Substitutions in a minibinder against the S23 ribosomal protein

The target is the S23 ribosomal protein from Cyanobacteriota.

Target sequence: MSYREQFIWKNRIALAIQCYQLTEHFPKSELYGLTSQIRSSCVSVPSNIAEGYGRKTKTEYIQFLHIALGSLRELDTQLIIAKEVKLANQELFIPVMGEVDRLQGILVSTLQKMKT

Starting binder sequence: SEKEEVQEIYDDDEEARENKASDEEIKSLGRRLKRLLKRVKDPEAVVFLAAKAVALLAMRSNSDKLEWFRKKLEKVNTMEELVELASEFLDRFV

Computed backbone of the complex, before any changes:
């Protein structure tokens, strides 16, 4: 695993923890709504990267990184909605959304470098 | 295969969340995760399994232990250390 991937894997686990901690503040009415969706999306990021890493070709790996990026953008949208409808105190969203933005930037940069 | 076993854990986790899994079901998933963590050699599968351990701890409504895990994770620098951390948490809290 490369040095860059070592930083990314910690961030992916930390993001999952933060999403679960955040959604514990959501009302029970969201258990099968945004709570479930956010928890699913945040775990799908490392899942797709793991699936891609197990593939035999660079092209397949890049495809799964794009899917992981899609999951991360889906998570960002879900967090925006949850914040706008005030499912938790607004300050609780800031660090989680910051981590999503950071990981998106890292994945985009990684994909750009791998396309050469 | 490792990929199939990892996918089974992912699918079982989604089902457990939707069905409000019993304490015994959560413990069973934890034991399966721990066994996979000790066998799996793929670094990304290890990361995915560690993220699933986080999800199981969250199902037990144990946010204090999640914060402790997050703080411990900051000190982890190798995959071997990650496997040890995740396995320890599954043993102690699942």
């Amino acid at each position: 695993m490369s040095y860059r991937e070592q930083f990314i894997w910690k961030n992916r686990i930390a993001l999952a923890i933060q999403c679960y901690q955040l959604t514990e503040h959501f009302p029970k009415s969201e258990l099968y709504g945004l709570t479930s969706q956010i928890r699913s999306s945040c775990v799908s990021v490392p899942s797709n990267i793991a699936e891609g890493y197990g593939r035999k070709t660079k092209t397949e790996y890049i495809q799964f990184l794009h899917i992981a990026l899609g999951s991360l953008r889906e998570l960002d949208t879900q967090l925006i909605i949850a914040k706008e409808v005030k499912l938790a105190n607004q300050e609780l969203f800031i660090p989680v959304m910051g981590e999503v933005d950071r990981l998106q930037g890292i994945l985009v940069s990684t994909l750009q470098k791998m396309k050469t | 295969s490792e990929k199939e076993e990892v996918q089974e854990i992912y699918d079982d986790d989604e089902e457990a969340r939707e069905n409000k899994a019993s304490d015994e079901e959560i413990k069973s998933l934890g034991r399966r995760l721990k066994r996979l963590l000790k066998r799996v050699k793929d670094p990304e599968a290890v990361v995915f399994l560690a993220a699933k351990a986080v999800a199981l701890l969250a199902m037990r409504s144990n946010s204090d232990k999640l914060e402790w895990f997050r703080k411990k994770l900051e000190k982890v620098n190798t995959m071997e250390e990650l496997v040890e951390l995740a396995s320890e948490f599954l043993d102690r809290f699942v």

All structures and binding effects described here are predicted by computation, and none was measured in an experiment.

What does Glu44Val/Leu73Arg do to the starting design? The binder's Glu44, in helix 4, forms a salt bridge with target Arg12 and lies against Ile49, Ala50 and Tyr53, while its Leu73, in helix 5, touches target Ile13. The mutant is predicted to bind far more weakly and cannot be placed reliably on the target. Losing a charge pair and putting a charge beside a nonpolar side chain could each contribute.

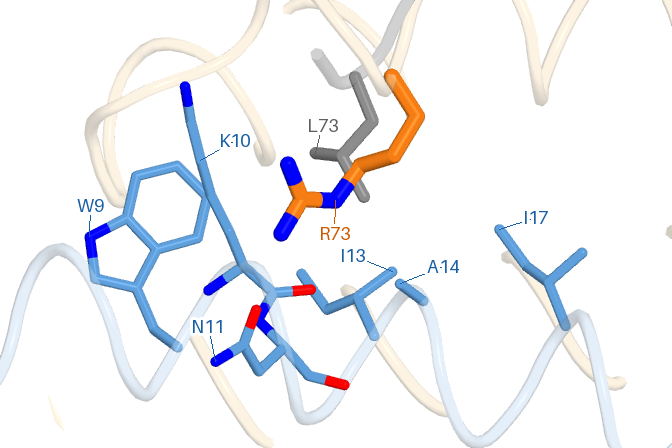
Leu73Arg, overlaid on the earlier pose near target Trp9, Lys10 and Ile13, with the old side chain gray, the new one orange and target residues blue. Here and below, any dashes link polar atoms that lie close in one sampled model; only those that persist from model to model count as bonds in the text.

How does Val47Gln/Ala55Gly fare? Both sites are in binder helix 4, where Val47 meets target Trp9 and Ile13, and Ala55 meets target Tyr20. The pair is predicted to be harmful, and no clear binding arrangement emerges. Glutamine brings a polar amide to a nonpolar patch, and glycine tends to loosen helices, so either may be responsible.

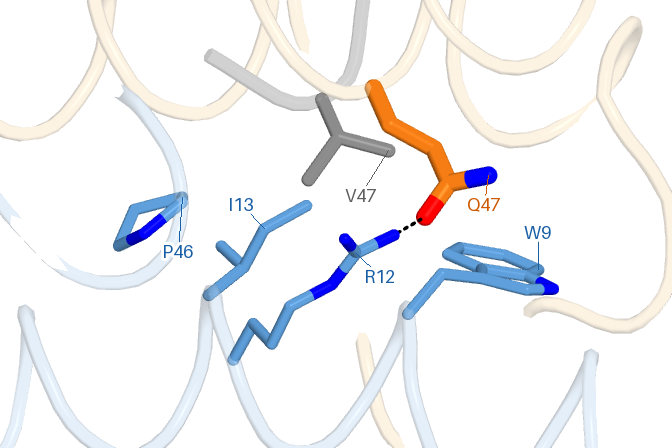
Val47Gln beside target Trp9, Arg12, Ile13 and Pro46.

What about Asp11Ser/Glu74Lys? The binder's loop residue Asp11 has no lasting contact with the target, and its Glu74, in helix 5, makes a backbone hydrogen bond to target Lys10. Weaker binding is predicted, with the binder's position uncertain. A backbone bond could in principle survive a new side chain, so the contacts do not explain the loss.

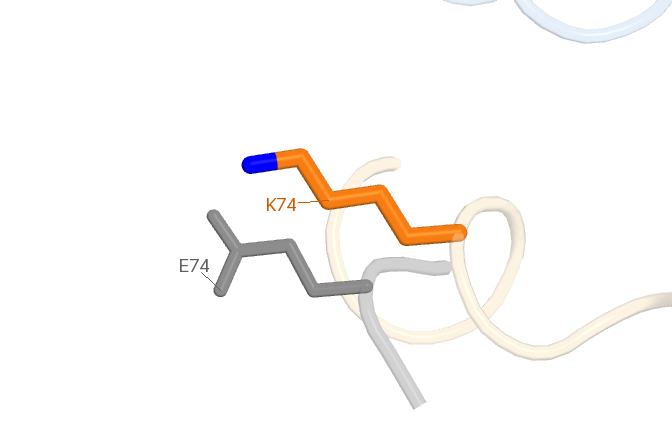
Glu74Lys, with no target residue near enough to be drawn.

What follows from Glu14Thr/Val47Met? Binder Glu14, in helix 2, does not steadily engage the target, whereas Val47 rests on target Trp9 and Ile13. This mutant is predicted to bind more weakly, and its contacts cannot be assigned. Methionine and glutamine are both longer than valine, so the site may prefer a compact side chain, though neither is tested alone.

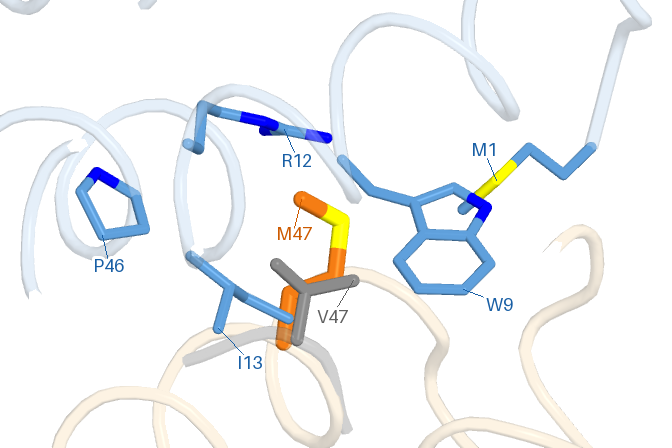
Val47Met, overlaid on the earlier pose near target Trp9, Arg12 and Ile13.

How does the binder respond to Glu14Tyr/Leu73Ile? Of the original residues, only Leu73 has a regular partner, target Ile13. The combination is predicted to be harmful and gives no dependable model of the complex. Isoleucine branches closer to the backbone than leucine and may fit less well, but the added tyrosine could also matter.

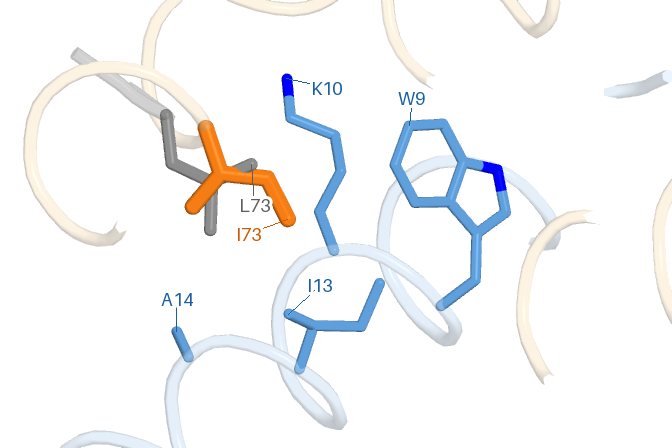
Leu73Ile beside target Trp9, Lys10, Ile13 and Ala14.

What happens with Glu44Asp/Leu73Ala? These shorten the binder side chains that reach target Arg12 and Ile13, respectively. Binding is predicted to weaken, and the binder finds no well-defined placement. Aspartate keeps the charge but may fall short of the arginine, while alanine offers the isoleucine much less nonpolar surface.

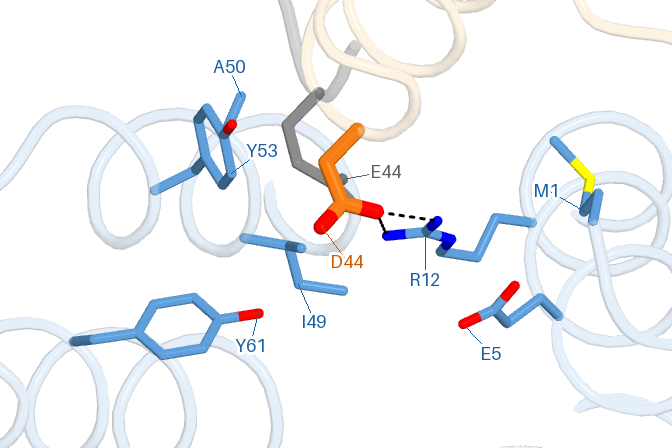
Glu44Asp among target Arg12, Ile49, Ala50 and Tyr53.

Does Asp13Leu/Arg17Ile make a difference? In binder helix 2, Asp13 has no persistent target contact and Arg17 only grazes target Ser40. The mutant is predicted to bind more weakly. Its new contacts are unresolved and the old ones explain little, although trading charged residues for greasy ones may be costly near the polar target residues here.

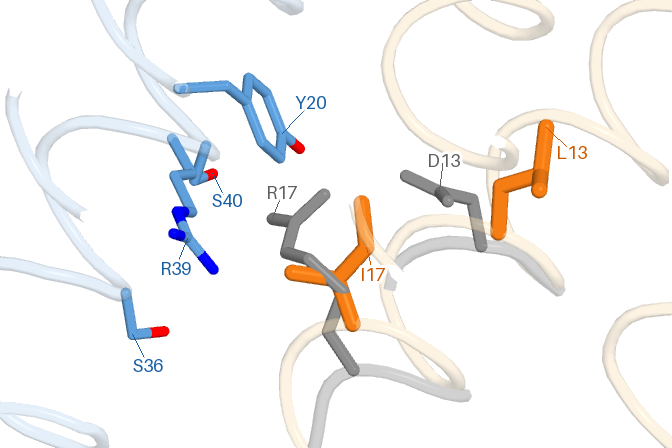
Asp13Leu/Arg17Ile, overlaid on the earlier pose near target Tyr20, Ser36, Arg39 and Ser40.

What is the effect of Lys3Glu/Arg17Trp? Binder Lys3, in helix 1, lies against target Gly54 and hydrogen bonds to its backbone, while Arg17 brushes target Ser40. The substitutions are predicted to be harmful, so the starting design remains the best design so far. No trustworthy pose results. Glutamate cannot donate the hydrogen bond that lysine does, and tryptophan may be too bulky for its site.

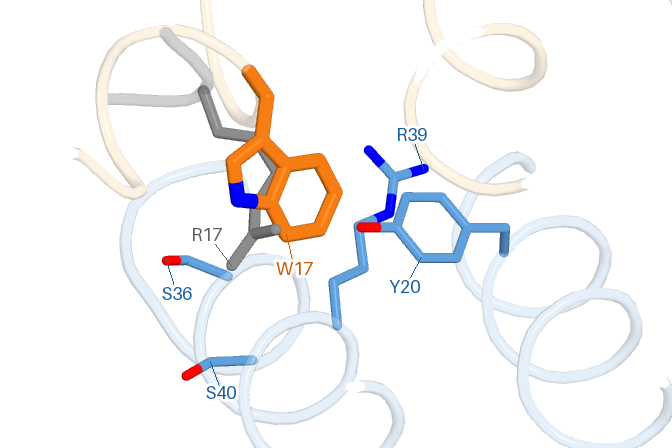
Arg17Trp, overlaid on the earlier pose near target Tyr20, Ser36, Arg39 and Ser40.

Where does Tyr10Lys/Ser63Val lead? The binder's Tyr10, in a loop, sits against target Ser47, and its Ser63, in helix 5, just reaches target Gln21 and Glu24. This mutant is predicted to bind more tightly and becomes the best design so far, carrying both substitutions forward. The new lysine only skims Ser47, while Val63 settles against Gln21 and Glu24. Valine's fuller contact may account for the gain, but the two effects cannot be separated.

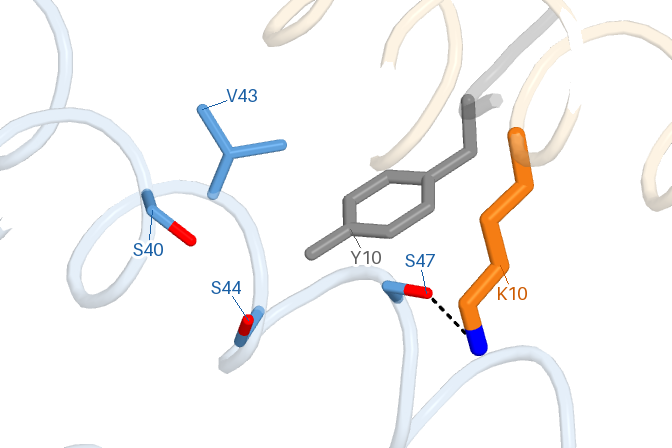
Tyr10Lys beside target Ser40, Val43, Ser44 and Ser47.

What does Asp42Met/Ala55Met do to this new design? Binder Asp42, in the loop before helix 4, touches target Tyr53, and Ala55 touches target Tyr20. Much weaker binding is predicted, without a reliable view of the interface. Methionine may overfill the space beside Tyr20, and removing an aspartate just ahead of a helix can destabilize its first turn.

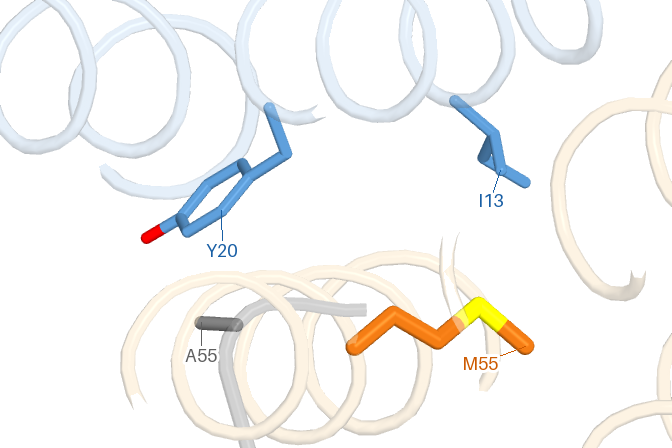
Ala55Met, overlaid on the earlier pose near target Ile13 and Tyr20.

How does Ala51Leu/Leu82Glu turn out? Ala51, in binder helix 4, makes faint contact with target Ala16, Val43 and Pro46, while Leu82, in helix 6, leans on target Trp9 and Ile13. The pair is predicted to be very harmful and leaves the binding mode undetermined. Burying glutamate against nonpolar residues is a plausible cause, so this says little about leucine at position 51 by itself.

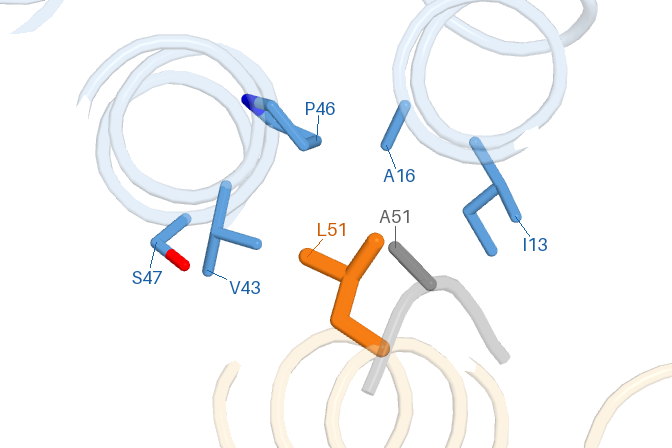
Ala51Leu among target Ile13, Ala16, Val43 and Pro46.

What comes of Lys20Ser/Asp42Met? Both are binder loop positions, with Lys20 lightly touching target Tyr32 and Asp42 resting on target Tyr53. The mutant is predicted to bind much more weakly. Ser20 gains a hydrogen bond to Tyr32 and Met42 still meets Tyr53, so the contacts do not account for it. Both mutants containing Asp42Met fare very poorly, which hints that the aspartate matters beyond its contact.

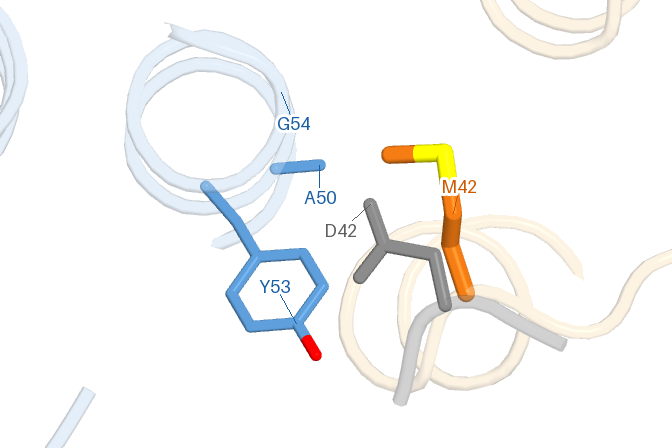
Asp42Met beside target Ala50, Tyr53 and Gly54.

And Glu44Leu/Met79Trp? Binder Glu44 pairs with target Arg12 and lies along Ile49, Ala50 and Tyr53, while Met79, in binder helix 6, contacts target Trp9. The prediction is a large loss of binding, with no settled position for the binder. Leucine cannot replace the salt bridge, and a rigid tryptophan may fit poorly where methionine can bend.

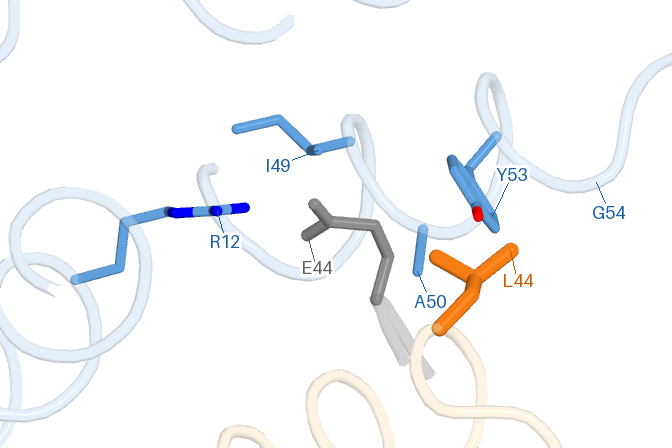
Glu44Leu, overlaid on the earlier pose near target Arg12, Ile49, Ala50 and Tyr53.

What changes with Ala55Leu/Leu66Pro? The binder's Ala55 faces target Tyr20, and its Leu66, in helix 5, lies against target Gln21. Together they are predicted to be strongly harmful, and the new contacts remain unknown. Proline probably disrupts the helix. Glycine, methionine and leucine at position 55 all appear in losing mutants, consistent with a space suited to alanine, though each comes with another substitution.

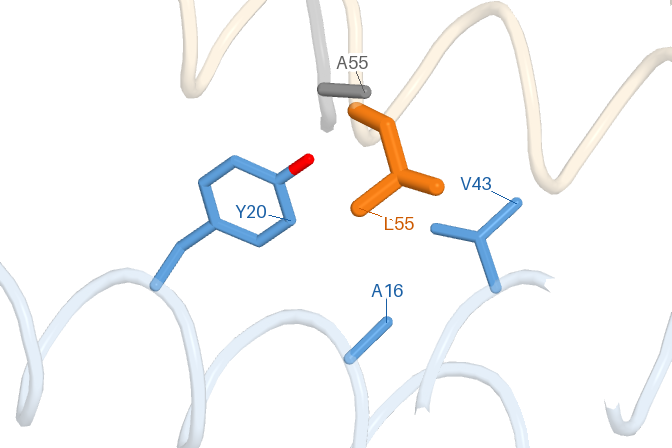
Ala55Leu, overlaid on the earlier pose near target Ala16, Tyr20 and Val43.

How does Glu14Gln/Ala51Val compare? Binder Glu14 lacks a stable partner, and Ala51 only just reaches target Ala16, Val43 and Pro46. The pair is predicted to be helpful, and both substitutions join the best design so far. Val51 fits against those same residues and target Ile13, and binder Leu73 gains contact with target Lys10. Gln14 still has no steady partner, so better filling of the nonpolar hollow is the likelier explanation, although valine is not tested alone.

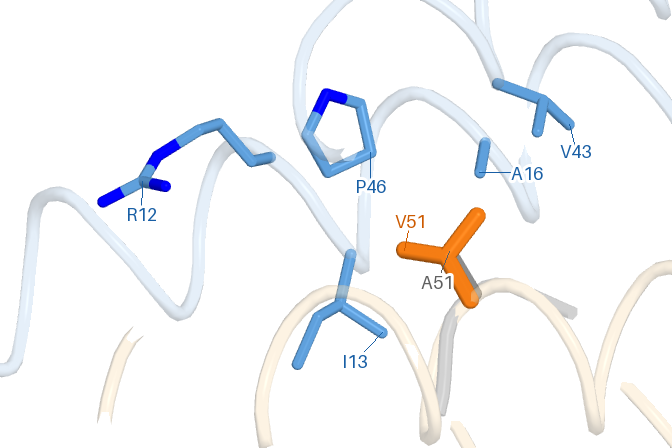
Ala51Val among target Ile13, Ala16, Val43 and Pro46.

What results from Glu44Tyr/Ala50Val? In binder helix 4, Glu44 holds the salt bridge to target Arg12, and Ala50 touches target Ile13. This mutant is predicted to bind far more weakly. The binder shifts, placing Tyr44 against target Ser47 and Glu51 and leaving Val50 without a lasting contact. Binder Glu18 gains a backbone hydrogen bond to target Tyr32, but the losses include a salt bridge from binder Lys10 to target Glu51 and the contact of binder Asp42 with target Tyr53. Every mutant that replaces Glu44 loses ground, suggesting that both its charge and its reach matter.

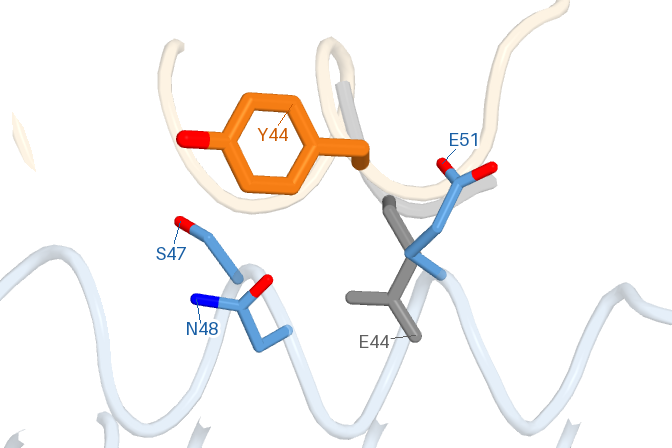
Glu44Tyr near target Ser47, Asn48 and Glu51, with the old binder overlaid on the new pose.

What does Lys3Met/Phe48Leu do? Binder Lys3 hydrogen bonds to the backbone of target Gly54, and Phe48, in helix 4, covers target Pro46 and Ser47. Tighter binding is predicted, making this the best design so far, with both substitutions kept. Leu48 retains the ring's partners, and both it and Met3 now touch target Ala50. Binder Gln7 gains hydrogen bonds to target Ser47 and Glu51, while binder Lys10 loses its salt bridge to Glu51. The new side chains may together let helix 1 sit more snugly.

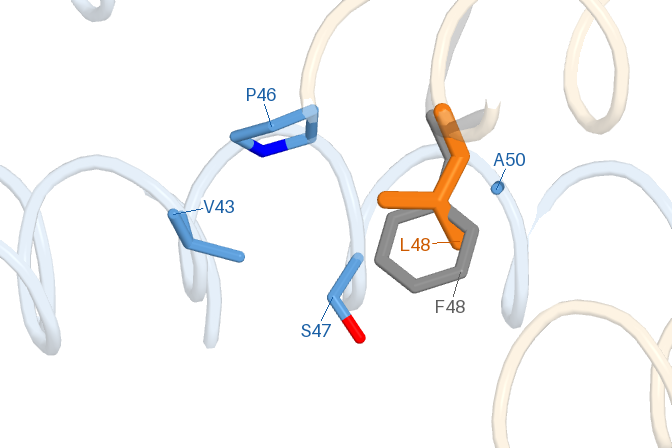
Phe48Leu beside target Val43, Pro46, Ser47 and Ala50.

How does Arg17Glu/Asn77Glu fare? Binder Arg17 now rests on target Leu31 and Tyr32, and the loop residue Asn77 makes a backbone hydrogen bond to target Gln6. The mutant is predicted to bind more weakly and is not kept. Glu17 only grazes Tyr32, and Glu77 skims target Gln6 and Lys10. Binder Asp13 also loses a salt bridge to target Arg39, and Leu48 parts from target Ala50. These thinner contacts probably explain the decline.

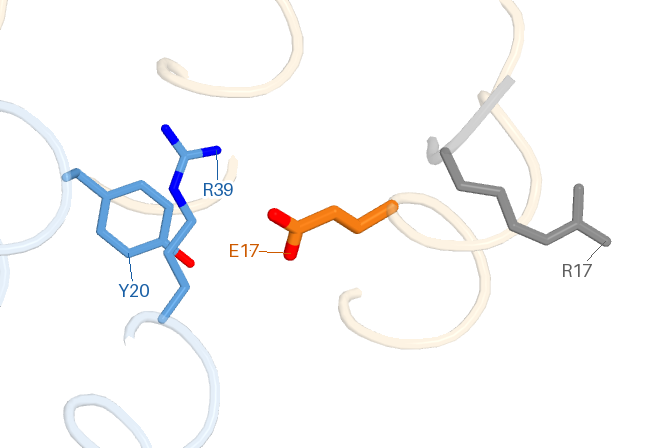
Arg17Glu near target Tyr20 and Arg39, with the old binder overlaid on the new pose.

Which design is best overall? It carries Lys3Met/Tyr10Lys/Glu14Gln/Phe48Leu/Ala51Val/Ser63Val and is predicted to bind far more tightly than the starting design, with a confidently modelled interface.

Final binder sequence: SEMEEVQEIKDDDQEARENKASDEEIKSLGRRLKRLLKRVKDPEAVVLLAVKAVALLAMRSNVDKLEWFRKKLEKVNTMEELVELASEFLDRFV

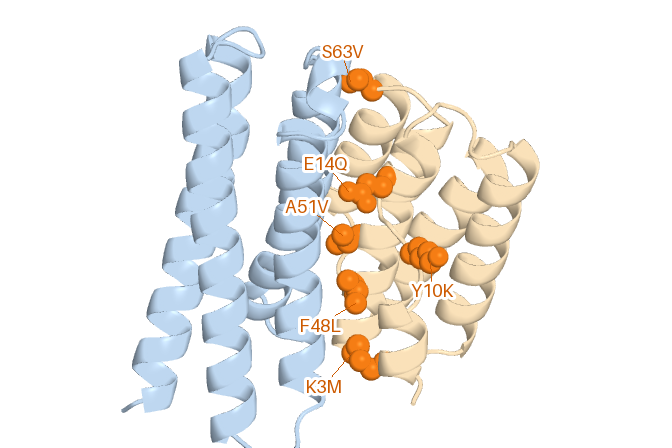
The whole final complex, with the target pale blue, the binder pale orange and side chains that differ from the start as orange spheres.

What does this target want from a binder? The predictions favor a nonpolar center built on helix 4. Binder Val47, Leu73, Met79 and Leu82 cover the patch around target Trp9 and Ile13, valine at 51 fills the space among target Ile13, Ala16, Val43 and Pro46, and leucine at 48 meets target Pro46, Ser47 and Ala50. Alanine at 55 appears to suit target Tyr20. Methionine at 3 and valine at 63 extend the contact on either side.

Around that center, the predictions favor glutamate at 44 for target Arg12, aspartate at 42 beside target Tyr53, aspartate at 13 for target Arg39, arginine at 17 against target Leu31 and Tyr32, and glutamine at 7 for target Ser47 and Glu51. They argue against replacing Glu44 or Asp42, putting charges into the nonpolar patch, lengthening the side chains at 47 or 55, and placing glycine or proline in the contacting helices. Because the substitutions all come in pairs, each preference for a single position remains an inference.